# Mutating a nanobody against ferrous iron transport protein A

The surface this nanobody covers on bacterial ferrous iron transport protein A spans β-strands, one side of a helix and the neighbouring loops. It mixes nonpolar side chains with charged ones.

Target sequence: MSNSSNSNPPVPLDTLPLGSKCRIEFFAEETESLIRLMEMGLIPGSVAVIERTAPLNSPFSLRLTGTTLAVRRDDASKVMVTLLDS

Starting nanobody: QVQLVESGGGLVQAGGSLRLSCAASGSISSLSSMGWYRQAPGKERELVAAIGIVTGATYYADSVKGRFTISRDNAKNTVYLQMNSLKPEDTAVYYCAALSIGTFRWYWGQGTQVTVSS

Predicted complex (target, then binder):
Amino acid sequence: MSNSSNSNPPVPLDTLPLGSKCRIEFFAEETESLIRLMEMGLIPGSVAVIERTAPLNSPFSLRLTGTTLAVRRDDASKVMVTLLDS
Amino acid sequence: QVQLVESGGGLVQAGGSLRLSCAASGSISSLSSMGWYRQAPGKERELVAAIGIVTGATYYADSVKGRFTISRDNAKNTVYLQMNSLKPEDTAVYYCAALSIGTFRWYWGQGTQVTVSS
Repeated sequence: MSNSSNSNPPVPLDTLPLGSKCRIEFFAEETESLIRLMEMGLIPGSVAVIERTAPLNSPFSLRLTGTTLAVRRDDASKVMVTLLDS
Repeated sequence: QVQLVESGGGLVQAGGSLRLSCAASGSISSLSSMGWYRQAPGKERELVAAIGIVTGATYYADSVKGRFTISRDNAKNTVYLQMNSLKPEDTAVYYCAALSIGTFRWYWGQGTQVTVSS
């Protein structure tokens, strides 16, 4: 457990660049689309890699173990993650 | 089902401190995160601070960094929000929230009013 590093606070998923590896920590809001993503495996504790980012209004592509999910930018801003050092 | 019970809100002068508590009960083994949100009249609800139950990671909104501290008592399944150096703009209803990965649902407390007078 890191005990004092500001370099590791959770950040919104949509602030991370292509290729980032991150761990899902929590969701800032509840939406129906986020609930569906959780059912498909986008849950706290999961590790994901950002495979594709896109201009405004385009979905993010996240790779999890065994699946790839498209996440709208509006939803990505509500997914709080910790950046991992691969 | 998860129940969240907030306590600790109230009226305080600017510069003062309050400590909010949120006790979780029920089917709590599946909780992945807990946090505090606030909503002032006429404004959208905003995340203030959160803590990951599994990882212990903490988050703070920029407006409260350095003044508010979230912590968790693992033995009691209770999270706290220590609010120092309170300002009138911190006035809001503060809600405790928790995410369960067992039900894929958010659970919310009833809210507690925090009022900071100038």

All structures and outcomes here come from computation, and none from an experiment. Residues are numbered sequentially along each chain, not by an antibody scheme. Every mutation is in the binder, whose binding loops are CDR1, CDR2 and CDR3, and the starting nanobody is the first running best.

## Design 1: Tyr59→Arg and Arg105→Thr

Tyr59→Arg adds a positive charge to CDR2, and Arg105→Thr removes one from CDR3. The starting nanobody cannot be placed reliably on the target, so its contacts are unknown. With these mutations, the binder likely ranks below the running best. Its placement is also uncertain, leaving the result unexplained.

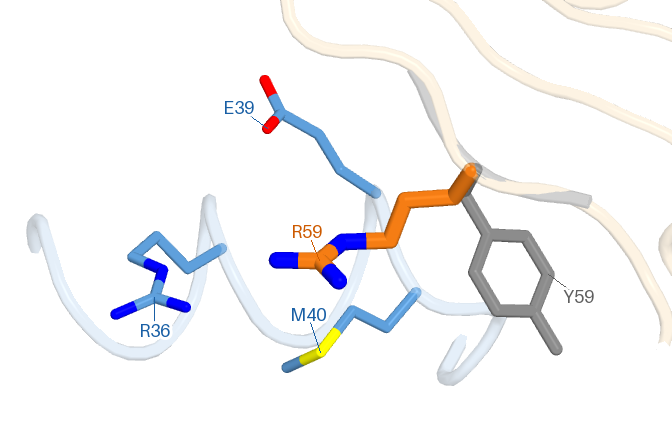
Tyr59→Arg, with the old binder laid onto the new pose, shows the old side chain in gray, the new in orange and target Arg36, Glu39 and Met40 in blue. Dashes in these pictures mark polar contacts in a single prediction; the description keeps to bonds found in a majority of the models.

## Design 2: Tyr59→Ser

Tyr59→Ser keeps a hydroxyl but removes the ring. Affinity will probably decrease. No contacts can be assigned, though the loss suggests that the ring is useful.

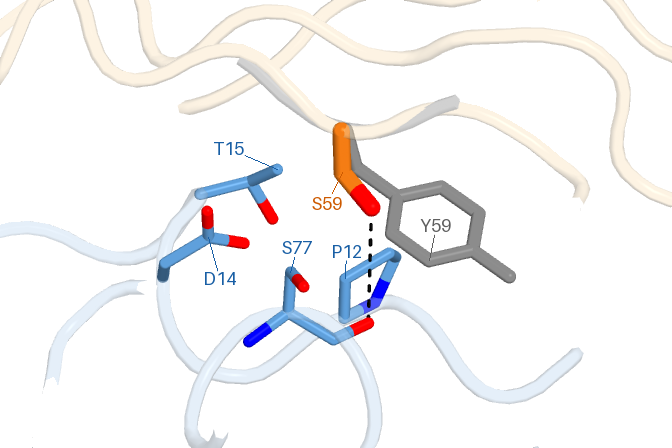
Tyr59→Ser with target Pro12, Asp14, Thr15 and Ser77, the old binder laid onto the new pose.

## Design 3: Thr55→Asn and Tyr59→Leu

In CDR2, Thr55→Asn introduces an amide, and Tyr59→Leu trades the ring for a branched hydrocarbon. This binder is predicted to stick less well than the running best. Without a dependable structure, the cause stays open.

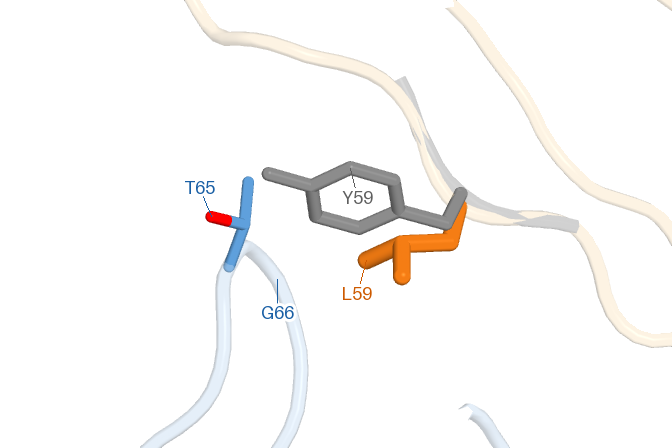
Tyr59→Leu with target Thr65 and Gly66, the old binder laid onto the new pose.

## Design 4: Trp106→Asn

Trp106→Asn replaces a large CDR3 aromatic with a small polar group. The modelled hold on the target loosens. Lost nonpolar surface is a plausible reason, although no trustworthy contacts confirm it.

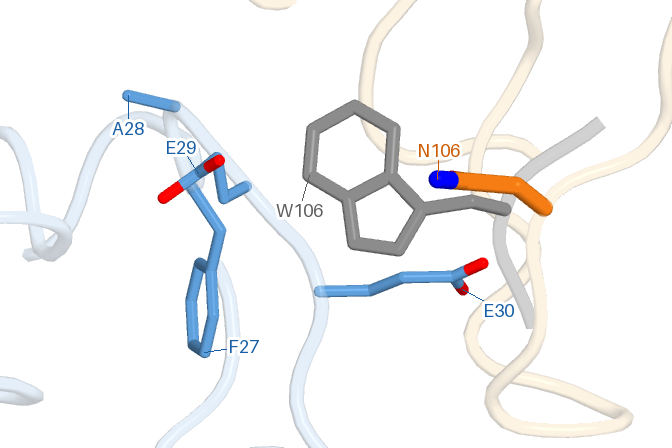
Trp106→Asn with target Phe27, Ala28, Glu29 and Glu30.

## Design 5: Ser32→Gly, Ser33→Tyr, Thr58→Leu and Tyr59→Leu

These mutations give CDR1 a flexible glycine and a ring, and CDR2 two leucines. The binder likely ranks below the running best. Its position is unresolved, and the four effects cannot be separated.

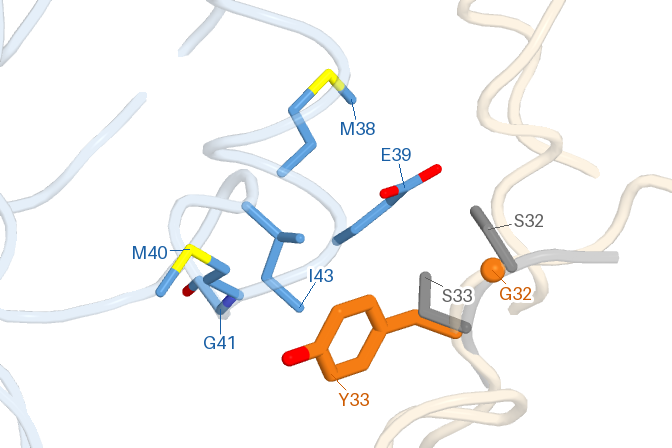
Ser33→Tyr and Ser32→Gly with target Met38, Glu39, Met40 and Ile43, the old binder laid onto the new pose.

## Design 6: Tyr59→Met

Tyr59→Met puts a flexible nonpolar chain in place of the ring. Affinity will probably fall. Contacts remain uncertain, but this result and the serine one suggest that position 59 favors an aromatic shape.

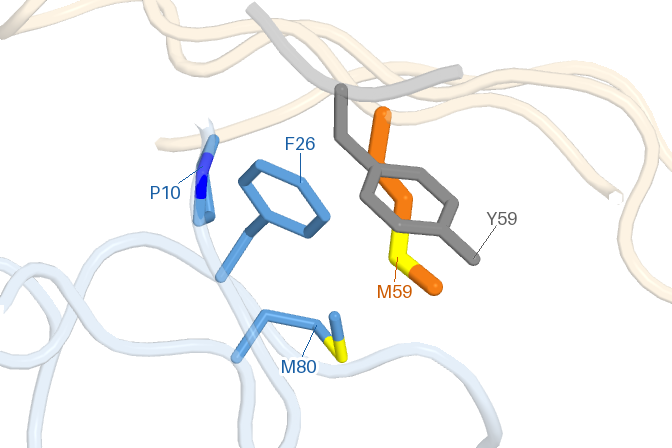
Tyr59→Met with target Pro10, Phe26 and Met80.

## Design 7: Ile101→Ser, Phe104→Tyr, Arg105→Thr and Trp106→Phe

CDR3 gains three hydroxyls, loses a charge and takes a smaller aromatic at 106. The binder is expected to stick about as well as the running best. No clear pose emerges, and opposing effects may cancel. The starting nanobody remains the running best.

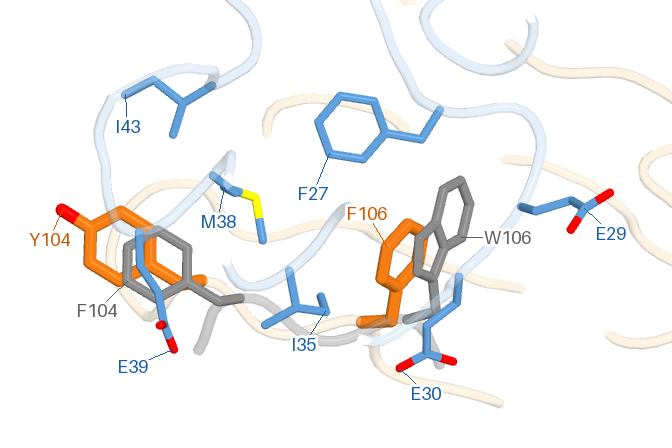
Phe104→Tyr and Trp106→Phe with target Phe27, Glu30, Ile35, Met38 and Glu39.

## Design 8: Phe104→Ile

Phe104→Ile exchanges a CDR3 ring, whose partners are unknown, for a smaller branched side chain. The predicted hold tightens, and the mutation is carried forward.

The binder now has a well-defined pose, with its Ile104 against Met38 and Glu39 of the target helix. Isoleucine probably fits the methionine and the carbon stem of the glutamate better than a broad ring does.

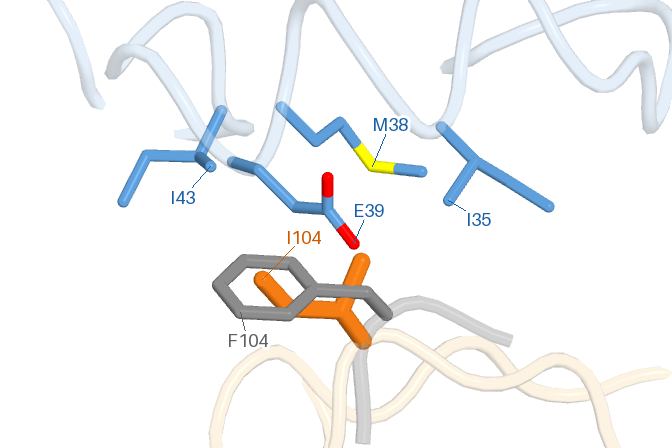
Phe104→Ile with target Ile35, Met38, Glu39 and Ile43.

## Design 9: Ser32→Phe and Ile101→Val

Ser32→Phe enlarges a CDR1 residue resting on target Pro44. Ile101→Val shortens a CDR3 residue that grazes target Ile43 and Pro44. The binder likely ranks far below the running best, and its defined pose disappears. Phenylalanine may crowd the proline, though the valine could also contribute.

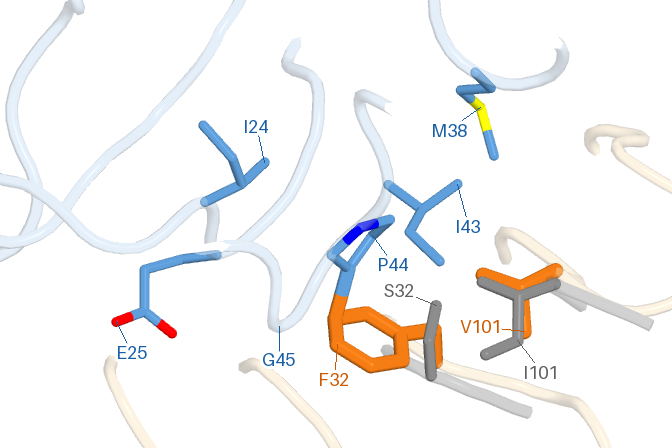
Ser32→Phe and Ile101→Val with target Glu25, Met38, Ile43 and Pro44.

## Design 10: Gly52→Glu and Ile104→Thr

Gly52→Glu adds a charge where CDR2 brushes target Phe26. Ile104→Thr makes the partner of target Met38 and Glu39 smaller and more polar. Affinity will probably drop sharply. No reliable pose remains, and either mutation could plausibly bury a polar group against nonpolar surface.

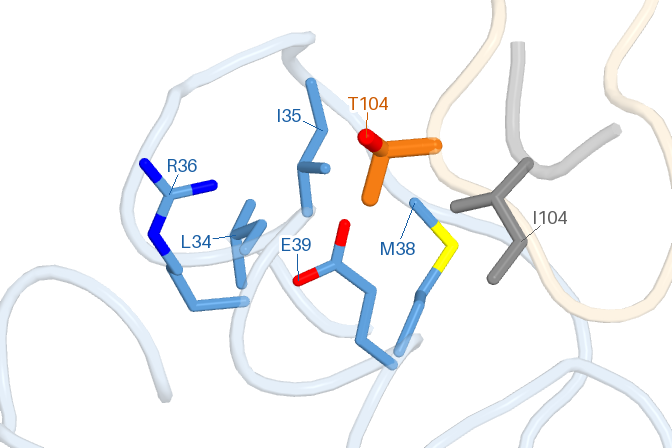
Ile104→Thr with target Ile35, Met38 and Glu39, the variant laid onto the earlier pose.

## Design 11: Gly56→Pro, Thr58→Trp, Tyr59→Trp and Trp106→Phe

In CDR2, Gly56 has no steady partner, Thr58 skims target Pro10 and Phe26, and Tyr59 lies against target Phe26 and Met80. In CDR3, Trp106 meets target Phe27 and Glu30. The binder bearing all four mutations is predicted to stick far better, and becomes the running best.

Its Trp59 covers target Pro10 as well as Phe26 and Met80, while its Pro56 just reaches target Arg23. Binder Trp58 lies along target Ser5 and Asn6, with a backbone hydrogen bond to the latter. Binder Phe106 rests on target Glu30, also with a backbone hydrogen bond. Elsewhere, binder Val54, Ala57 and Ile104 gain contact with target Pro44, Glu25 and Ile35, respectively.

The larger CDR2 rings probably bury more surface, and proline may stiffen the loop, but no single mutation can take the credit.

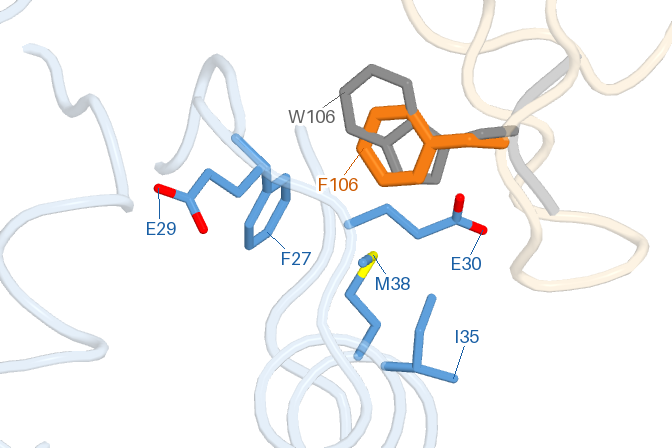
Trp106→Phe with target Phe27, Glu29, Glu30, Ile35 and Met38.

## Design 12: Leu99→Val and Ser100→Asp

In CDR3, Leu99→Val shortens a side chain touching target Phe27, Met38 and Pro44, and Ser100→Asp adds charge at a position with no lasting contact. The computed hold tightens, and both mutations are kept.

Binder Val99 only grazes target Met38 and Pro44, and Asp100 still has no steady partner. Binder Thr55 now meets target Glu25, and binder Trp59 hydrogen-bonds to the backbone of target Pro10. Binder Phe106 gains target Glu29 but loses its backbone hydrogen bond, while binder Ile104 leaves target Ile35. The mutated residues' own contacts do not explain the gain, which may come from the loops resettling.

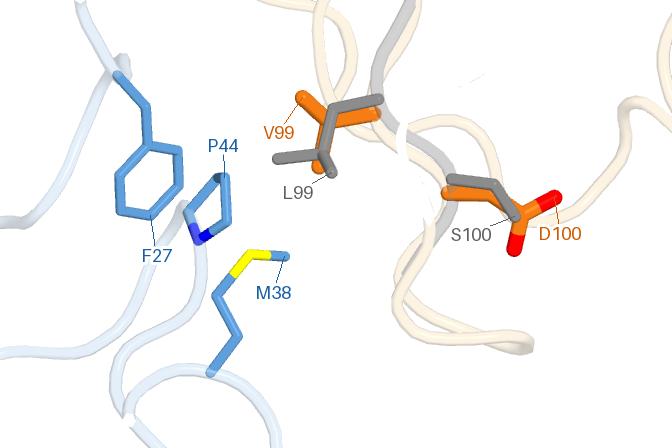
Leu99→Val and Ser100→Asp with target Phe27, Met38 and Pro44.

## Design 13: Ser33→Met, Gly52→Tyr, Thr55→Leu and Trp59→Val

Binder Ser33 and, more lightly, Gly52 touch target Phe26. Binder Thr55 hydrogen-bonds to target Glu25, and Trp59 covers target Pro10, Phe26 and Met80. With all four replaced, the binder likely ranks far below the running best.

Its placement becomes uncertain. Bulk at 33 and 52 may crowd target Phe26, leucine lacks threonine's hydroxyl, and valine offers much less surface than tryptophan. Any of these could matter.

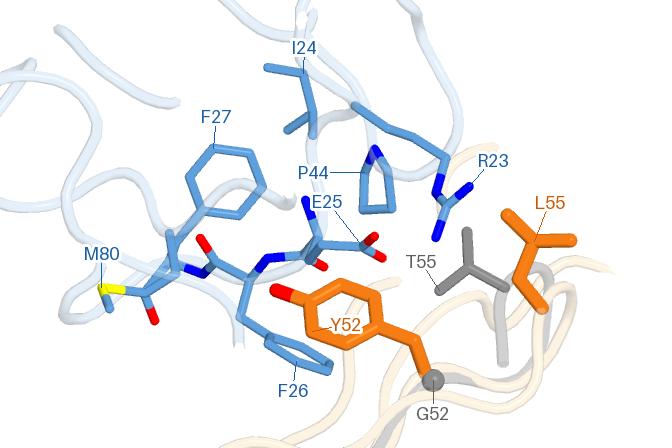
Thr55→Leu and Gly52→Tyr with target Glu25, Phe26 and Pro44, the variant laid onto the earlier pose.

## Design 14: Phe106→Ser

Phe106→Ser removes a ring lying against target Phe27, Glu29, Glu30 and Ile35. Affinity will probably decrease greatly, and the pose is no longer dependable. Like asparagine earlier, serine is presumably too small and polar to cover this patch.

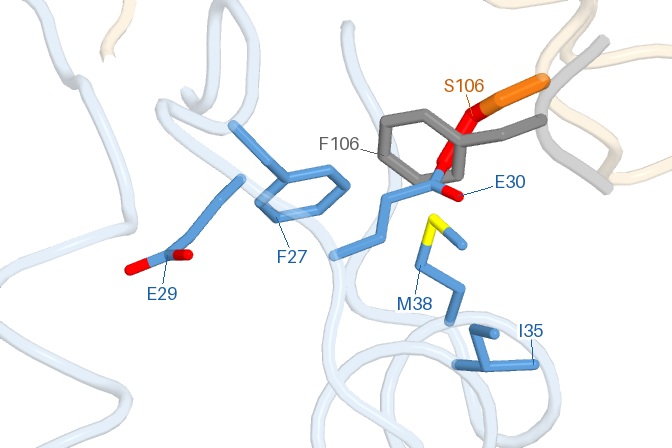
Phe106→Ser with target Phe27, Glu29, Glu30, Ile35 and Met38.

## Design 15: Ala57→Ile and Ile104→Leu

Ala57→Ile enlarges a CDR2 residue touching target Glu25 and Phe26. Ile104→Leu moves the branch point of the side chain against target Met38 and Glu39. This binder is expected to stick less well than the running best.

Its Ile57 adds target Pro10, but its Leu104 keeps only target Glu39. Binder Val54 loses target Pro44, and binder Thr55 loses both packing and its hydrogen bond with target Glu25. New contacts from binder Ile101 and Phe106 to target Pro44 and Met38, respectively, apparently do not compensate. Either a displaced CDR2 or a poorer fit on the helix could be responsible.

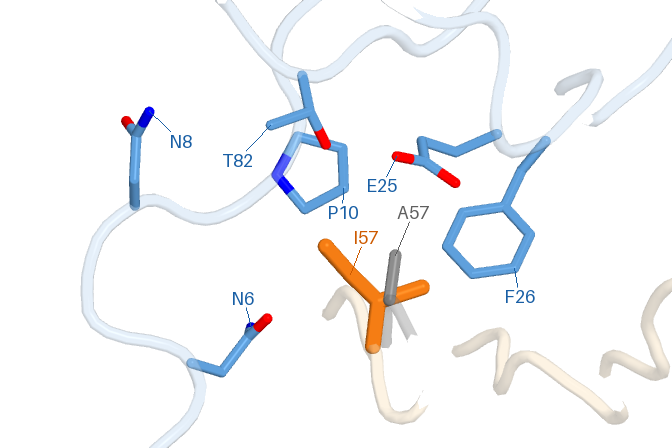
Ala57→Ile with target Pro10, Glu25, Phe26 and Thr82.

## Design 16: Trp58→Thr, Trp59→Tyr, Ile104→Arg and Phe106→Gln

Two mutations restore the starting residues where CDR2 touches target Asn6, Pro10, Phe26 and Met80. The others put polar groups where CDR3 meets the target helix and the stretch from Phe27 to Glu30. The predicted hold loosens greatly, and the running best stands.

No contacts can be trusted. Arginine might pair with target Glu39, but lost nonpolar packing probably outweighs any such attraction.

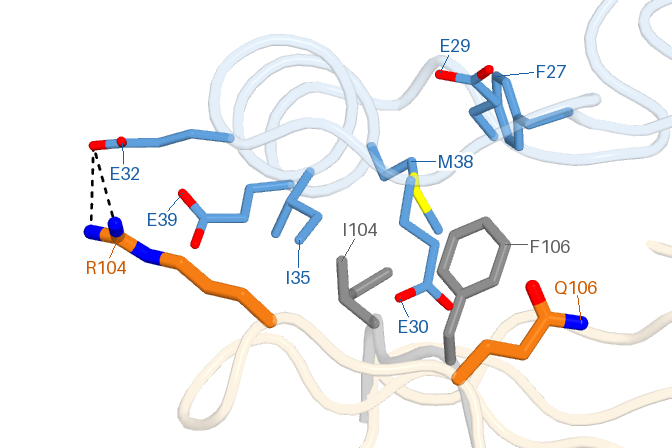
Phe106→Gln and Ile104→Arg with target Phe27, Glu30, Ile35, Met38 and Glu39.

## Gly56→Pro, Thr58→Trp, Tyr59→Trp, Leu99→Val, Ser100→Asp, Phe104→Ile and Trp106→Phe together

The overall best is design 12, which includes the mutations of designs 8 and 11. It has a confidently modelled interface and is predicted to bind far better than the start.

Final sequence: QVQLVESGGGLVQAGGSLRLSCAASGSISSLSSMGWYRQAPGKERELVAAIGIVTPAWWYADSVKGRFTISRDNAKNTVYLQMNSLKPEDTAVYYCAAVDIGTIRFYWGQGTQVTVSS

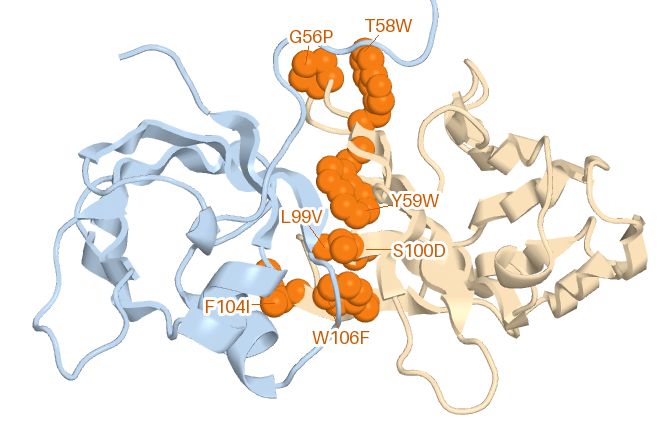
The whole final complex, with the target pale blue, the binder pale orange and side chains that differ from the start as orange spheres.

The predictions favor two aromatic anchors on the binder: tryptophan at 59, over target Pro10, Phe26 and Met80, and phenylalanine at 106, beside target Phe27 and Ile35. They also favor isoleucine at 104, against target Met38 and Glu39. Single mutations support the importance of all three positions. Around them, binder Trp58 rests on target Asn6, while binder Thr55, Tyr37 and Trp108 hydrogen-bond to target Glu25, the Phe27 backbone and Glu30, respectively.

The predictions disfavor nonaromatic residues at 59 and 106. Less certainly, since the evidence comes from combined mutations, they favor keeping binder positions 32, 33, 52 and 57 small, retaining the hydroxyl at 55 and avoiding polar side chains at 104.